# Side-chain swaps in a minibinder for an integrating conjugative element protein

The target is a bacterial integrating conjugative element protein.

Target sequence: MKKHNKTWTRLIFLLCIISVALSKNSSAADFVYKKILLTQPINLVNIESYVNEILVVEPNFMIVKINKNTVIPGISLSPTKESDFIQRRVDIYFQDKQQLAHILKAGVDIFHKTKQKIVGRAFDAQIKQLEALGLTIFVGDNL

Starting minibinder: MKKRFVEKVFEEALERFNENLEKLAESDDEDNKELIKKYKEIIKQFAKRLKNDGITSEIIKKFLE

Backbone model:
């Protein structure tokens, strides 16, 4: 089936669903994942009107799925990617209070704590952050 | 009920923050008191923000008391 012999004469016509999908391959309906720091003065109810989905909520940030062309007035959006939100079962070992503070500030979900480790659930982005700080982490299967 | 998805998402987040706090407080912690206090304050500030933004929920009221 050939759609090009109709589309080039009827582009002012808004019924070209296929041409919209093809011509907008790089821009149309492209969603991206963005990090929003909640230290900014934003109205949290109004985020709903700008985002397609809320994937992560932590006390000091959230991750949203948003159209790449969308701007939230007065709000900085940081790039991120979907793979950063895959959660894993983790055992995170800490040697002192400073390392424990890093685990808690990273926002890891806590199942329980012993004197030497946190057992919990973490996103890959959190695991990378804590490994970069030198913590020893054992990663289980995807949850 | 007529809860917006945003309200549900934030209420579930508050419940999860509180569960993390409770599990941290129940462990055999010896020097977590400062971090627990700070985490409680962060949760309270988040709840205040939700209330100020117009989310009226019983769980939010619980954290503001």
């Amino acid at each position: 089936m050939k759609k090009h012999n109709k589309t080039w004469t009827r582009l002012i016509f808004l019924l070209c669903i296929i041409s919209v999908a093809l011509s907008k391959n790089s821009s149309a309906a492209d969603f991206v994942y963005k990090k929003i720091l909640l230290t900014q003065p934003i109205n949290l109810v109004n985020i709903e009107s700008y985002v397609n989905e809320i994937l992560v909520v932590e006390p000091n940030f959230m991750i949203v799925k948003i159209n790449k062309n969308t701007v939230i007035p007065g709000i900085s959006l940081s790039p991120t990617k979907e793979s950063d939100f895959i959660q894993r079962r983790v055992d995170i070992y800490f040697q002192d209070k400073q390392q424990l503070a890093h685990i808690l500030k990273a926002g890891v979900d806590i199942f329980h704590k012993t004197k030497q480790k946190i057992v919990g659930r973490a996103f890959d982005a959190q695991i990378k952050q804590l490994e970069a700080l030198g913590l020893t982490i054992f990663v289980g299967d995807n949850l | 009920m007529k809860k917006r998805f945003v309200e549900k998402v934030f209420e579930e987040a508050l419940e999860r923050f509180n569960e993390n706090l409770e599990k941290l407080a129940e462990s055999d912690d010896e020097d977590n008191k400062e971090l627990i206090k700070k985490y409680k304050e962060i949760i309270k500030q988040f709840a205040k923000r939700l209330k100020n933004d117009g989310i009226t929920s019983e769980i939010i009221k619980k954290f503001l008391e």

All structures and binding outcomes here are computed, not measured.

## R4→K and R16→I

Problem: What happens when the starting binder takes R4→K in its opening loop and R16→I in helix 1?

Solution: The predicted effect is strongly negative, with no reliable bound structure. Binder R4 originally forms a salt bridge with target E48, while R16 pairs with target E58 and D109 and hydrogen-bonds to the V57 backbone. Lysine keeps its charge but isoleucine cannot, so R16→I is the likelier cause, though neither swap is tested alone.

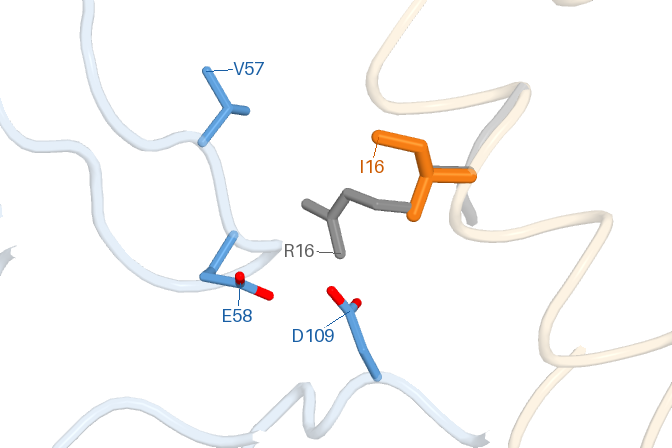
R16→I near target V57, E58 and D109, with the old side chain gray, the new one orange and target residues blue. Only one of the repeated predictions is pictured each time, with dashes for its possible hydrogen bonds; only those that persist from model to model count as bonds in the text.

## R4→S and D53→R

Problem: How does R4→S fare alongside D53→R in helix 2?

Solution: This mutant is a poorer predicted binder than the starting design, still the running best. Serine gives up the salt bridge to target E48. Binder R53 lies against target L44 and hydrogen-bonds to the I42 backbone, where aspartate bonded to that of L44. Either change could be responsible.

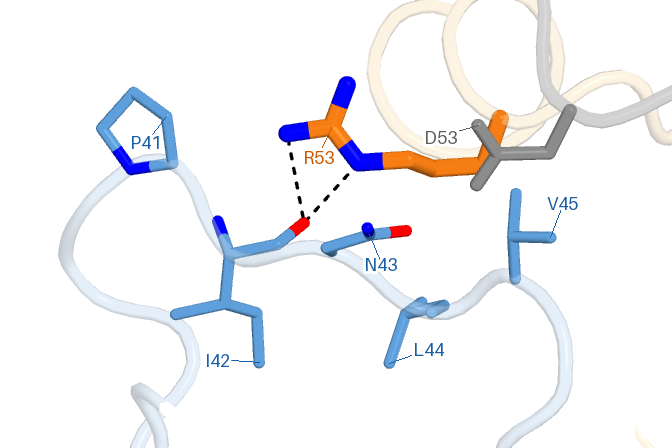
D53→R beside target residues P41 to V45.

## V6→L

Problem: What does V6→L do in helix 1?

Solution: It is predicted to impair binding, and the mutant cannot be placed confidently. Binder V6 rests against target E48, in a space that may be too tight for leucine.

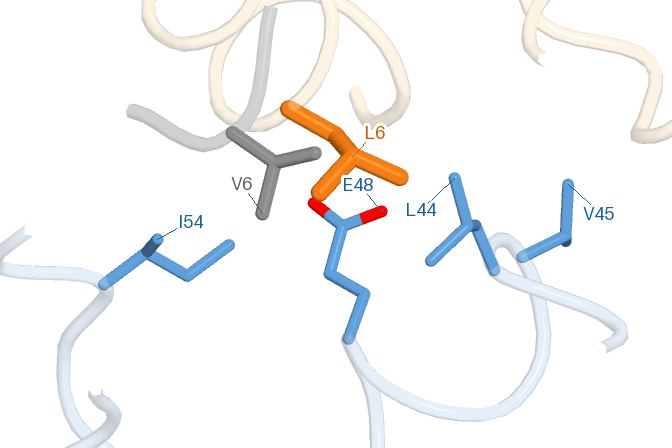
V6→L with target L44, V45, E48 and I54.

## D29→K and I42→L

Problem: What comes of D29→K, in the loop after helix 1, with I42→L in helix 2?

Solution: Predicted binding is essentially unchanged. Binder D29 only grazes target K113, and lysine finds no lasting partner. Leucine covers target P59 as isoleucine did, suggesting that either hydrophobic shape serves.

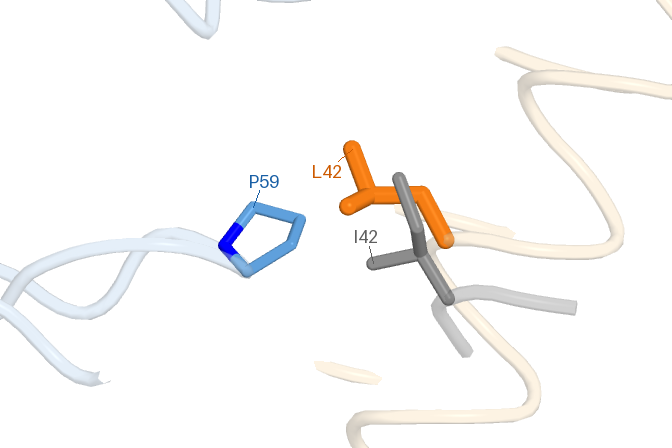
I42→L next to target P59.

## V6→W and L35→M

Problem: How does the binder respond to V6→W in helix 1 plus L35→M in helix 2?

Solution: The pair is predicted to impair binding severely, leaving no dependable model of the complex. Binder V6 originally meets target E48, and L35 meets target L104. Crowding by tryptophan would fit the earlier leucine result, but methionine may contribute.

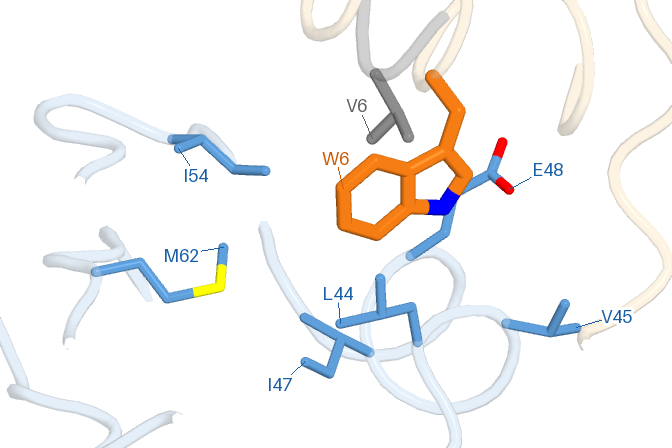
V6→W among target L44, V45, I47, E48, I54 and M62.

## A13→V

Problem: What is the effect of A13→V, midway along helix 1?

Solution: The predicted effect is negative. Alanine touches target V57, and valine also reaches E58 and P59. However, the binder shifts: its F17 leaves target V57 and E58, and its N20 trades a hydrogen bond to target D109 for one to the V108 backbone. The added bulk seems to displace useful neighbours.

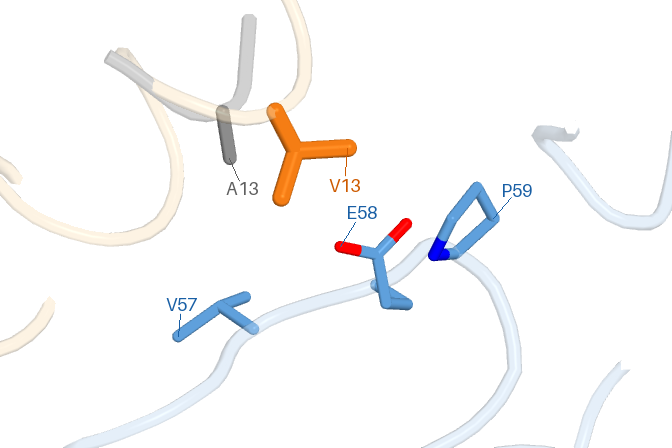
A13→V facing target V57, E58 and P59.

## L24→F and F46→N

Problem: How do L24→F in helix 1 and F46→N in helix 2 perform together?

Solution: They make a poorer predicted binder. Binder F24 keeps target L104 and K113 but exchanges I110 for L100, and the pose moves. Asparagine abandons the hydrophobic patch of target L38, L44 and V57 that F46 covered. That loss is a plausible cause, though the swaps are not separated.

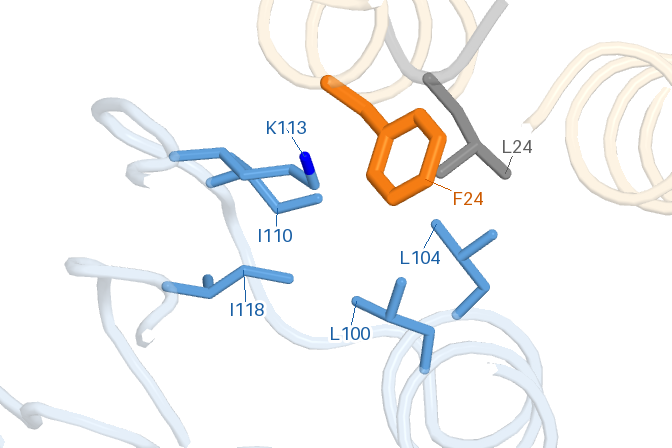
L24→F with target L100, L104, I110, K113 and I118.

## D28→Y

Problem: What does D28→Y do in the loop after helix 1?

Solution: The predicted effect is neutral. Binder D28 only brushes target K115, and tyrosine makes no steady contact, so the position appears peripheral.

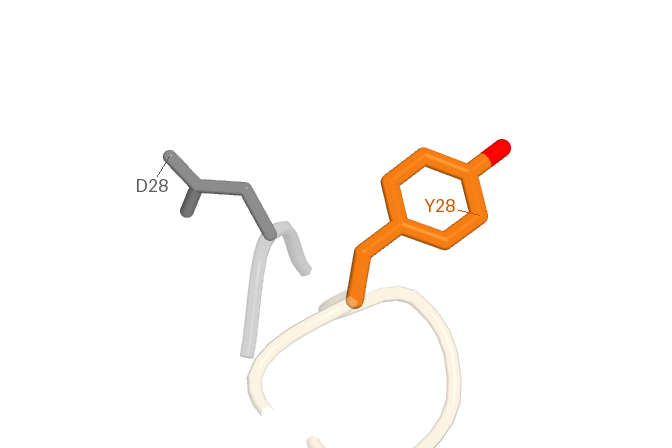
D28→Y, with the old binder laid onto the new pose and no target residue close enough to draw.

## K23→Q

Problem: How does K23→Q fare near the end of helix 1?

Solution: Predicted binding stays about level. Binder K23 lies against target I110 and F111, while glutamine keeps only I110. The positive charge seems dispensable.

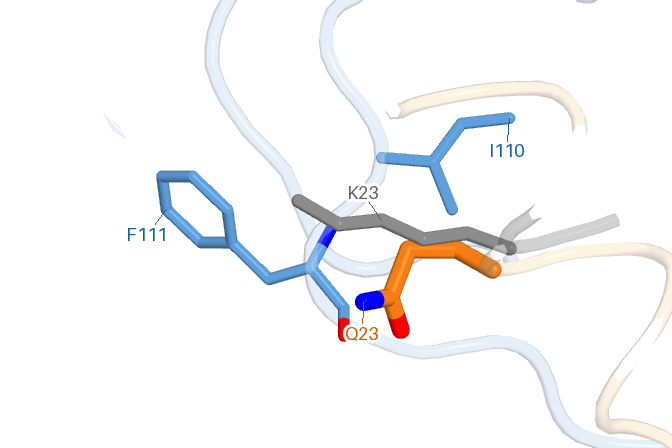
K23→Q beside target I110 and F111.

## K23→M and F46→D

Problem: What follows from K23→M in helix 1 combined with F46→D in helix 2?

Solution: This mutant is a far poorer predicted binder, with no trustworthy pose. Methionine replaces the lysine beside target I110 and F111, and aspartate replaces the ring covering target L38, L44 and V57. Burying a charge against that hydrophobic patch is probably costly, although methionine's share is unknown.

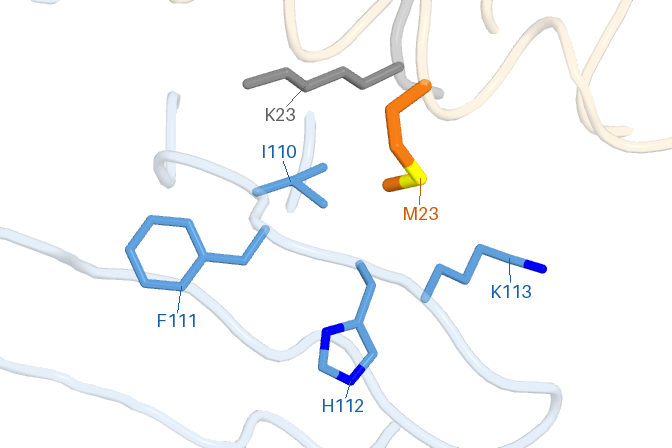
K23→M near target I110, F111, H112 and K113.

## S27→E

Problem: What happens with S27→E, just past helix 1?

Solution: The swap is predicted to impair binding. Binder S27 sits against target K113, but glutamate hardly reaches that lysine despite its opposite charge. Binder K23 also loses target F111. A short side chain may simply fit better.

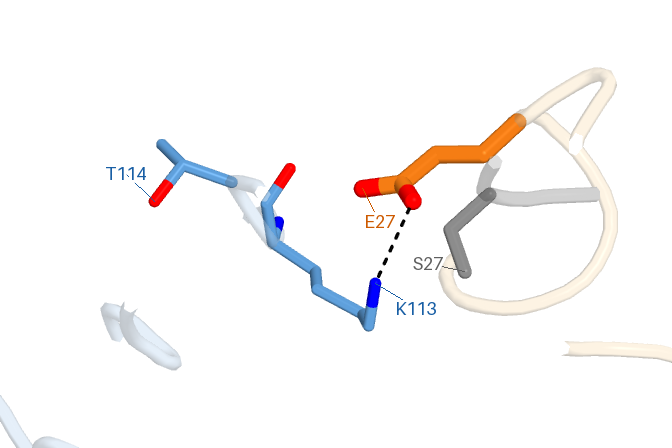
S27→E by target K113 and T114.

## E7→Q and K23→N

Problem: What do E7→Q and K23→N, both in helix 1, do together?

Solution: They are predicted to improve binding, and this mutant becomes the running best. Binder position 7 has no steady target contact before or after. Binder N23 retains target F111 and hydrogen-bonds to the I110 backbone, which neither lysine nor glutamine did. The short amide may be well placed for this bond, but E7→Q could also contribute.

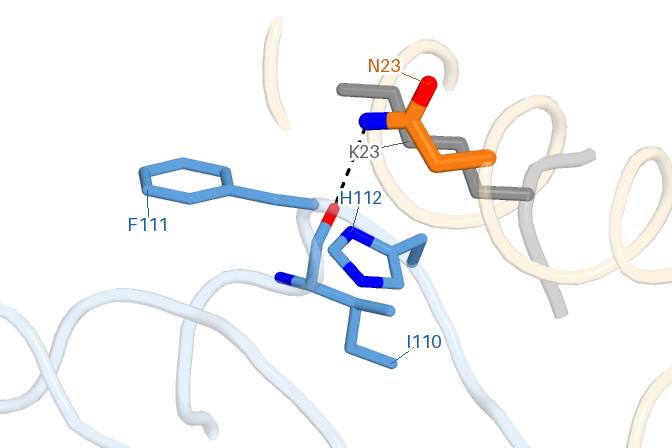
K23→N alongside target I110, F111 and H112.

## V9→L

Problem: With Q7 and N23 carried forward, what does V9→L do in helix 1?

Solution: The predicted effect is negative. Binder V9 nestles against target I54, whereas leucine makes only glancing contact, and binder F5 loses target E48 and I54. A new salt bridge from binder D31 to target K97 apparently does not compensate for the looser packing.

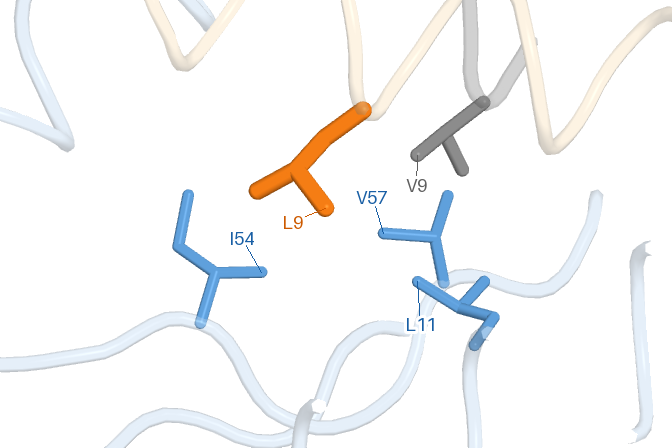
V9→L with target L11, I54 and V57.

## L64→A

Problem: How does L64→A in helix 3 compare with the running best?

Solution: It gives a better predicted binder and is kept in the running best. Neither side chain steadily touches the target. Elsewhere, binder F10 and R49 lose target L44, and F46 loses target L38, so the contacts do not explain the gain.

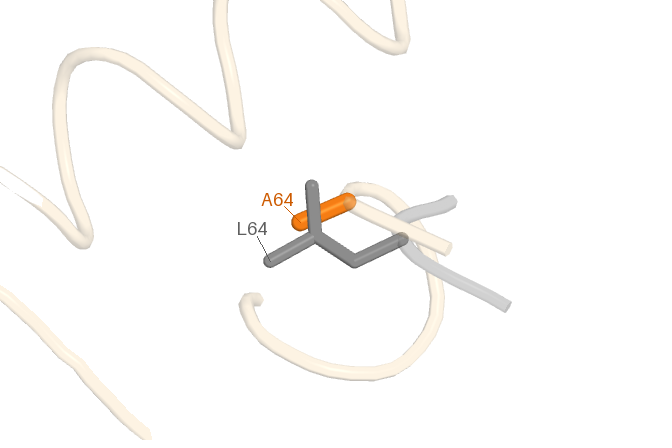
L64→A, with no target residue close enough to draw.

## D53→M

Problem: What changes when D53→M is made in helix 2 of the running best?

Solution: Predicted binding holds about steady. Binder D53 touches target N43 and L44 and hydrogen-bonds to the L44 backbone. Methionine contacts target L38, I42 and L44 and bonds to L44 backbone to backbone. The extra hydrophobic contact may be offset as binder F17 leaves target V57 and R49 loses its bond to target Q40. Aspartate stays.

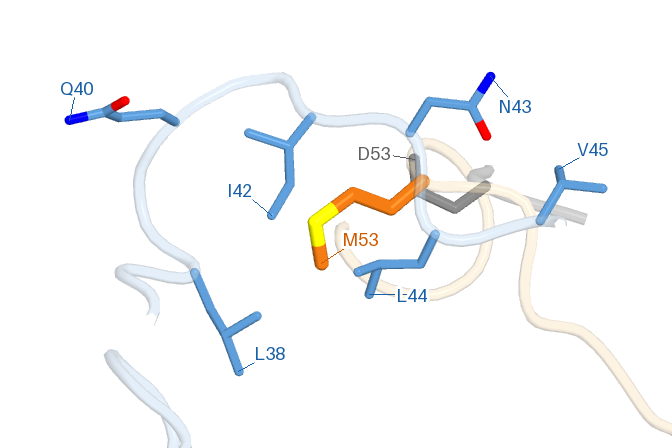
D53→M among target L38, Q40, I42, N43, L44 and V45.

## D29→G

Problem: What does D29→G do in the loop after helix 1?

Solution: It is predicted to improve binding, giving a new running best. Binder D29 has by now formed a salt bridge with target K113 and touches K115, and glycine does neither. Meanwhile, binder F46 regains target L38 and D53 gains target V45. Since the earlier mutant carrying K29 was neutral, glycine's backbone freedom may matter more than the removal of the acid.

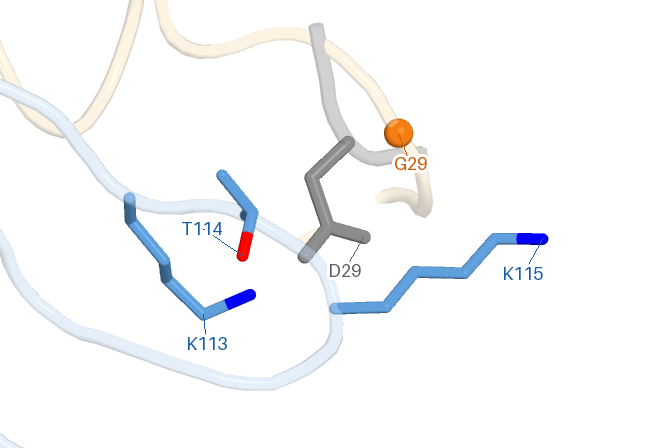
D29→G near target K113, T114 and K115.

## The final design

The overall best carries E7→Q, K23→N, D29→G and L64→A. It is a far better predicted binder than the starting design, with a confidently modelled interface.

Final sequence: MKKRFVQKVFEEALERFNENLENLAESDGEDNKELIKKYKEIIKQFAKRLKNDGITSEIIKKFAE

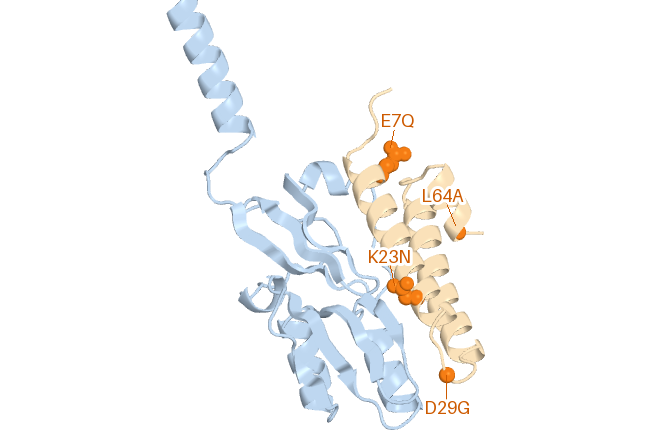
The whole final complex, with the target pale blue, the binder pale orange and side chains that differ from the start as orange spheres.

## What this target wants

The predictions favor a hydrophobic centre. Binder F5, V9 and F10 cover target I54, while F10, A13, F17 and F46 surround target V57. Binder F46 also reaches target L38 and P59, and position 42 appears to accept isoleucine or leucine against P59. Binder L35 meets target L100 and L104.

Around this centre, the favored design pairs binder R4 with target E48, and R16 with target E58 and D109. Short polar side chains at binder N20, N23 and S27 lie along target D109 to K113, with hydrogen bonds to its backbone. At the other end, binder R49 and D53 bond to the backbone of target L38, Q40 and L44. Glycine at binder position 29 and alanine at 64 are favored without steady target contact.

The predictions argue against enlarging binder V6, V9 or A13, and against glutamate at 27. Less certainly, because these swaps came in pairs, they disfavor a polar residue at 46 and the loss of either arginine at 4 or 16.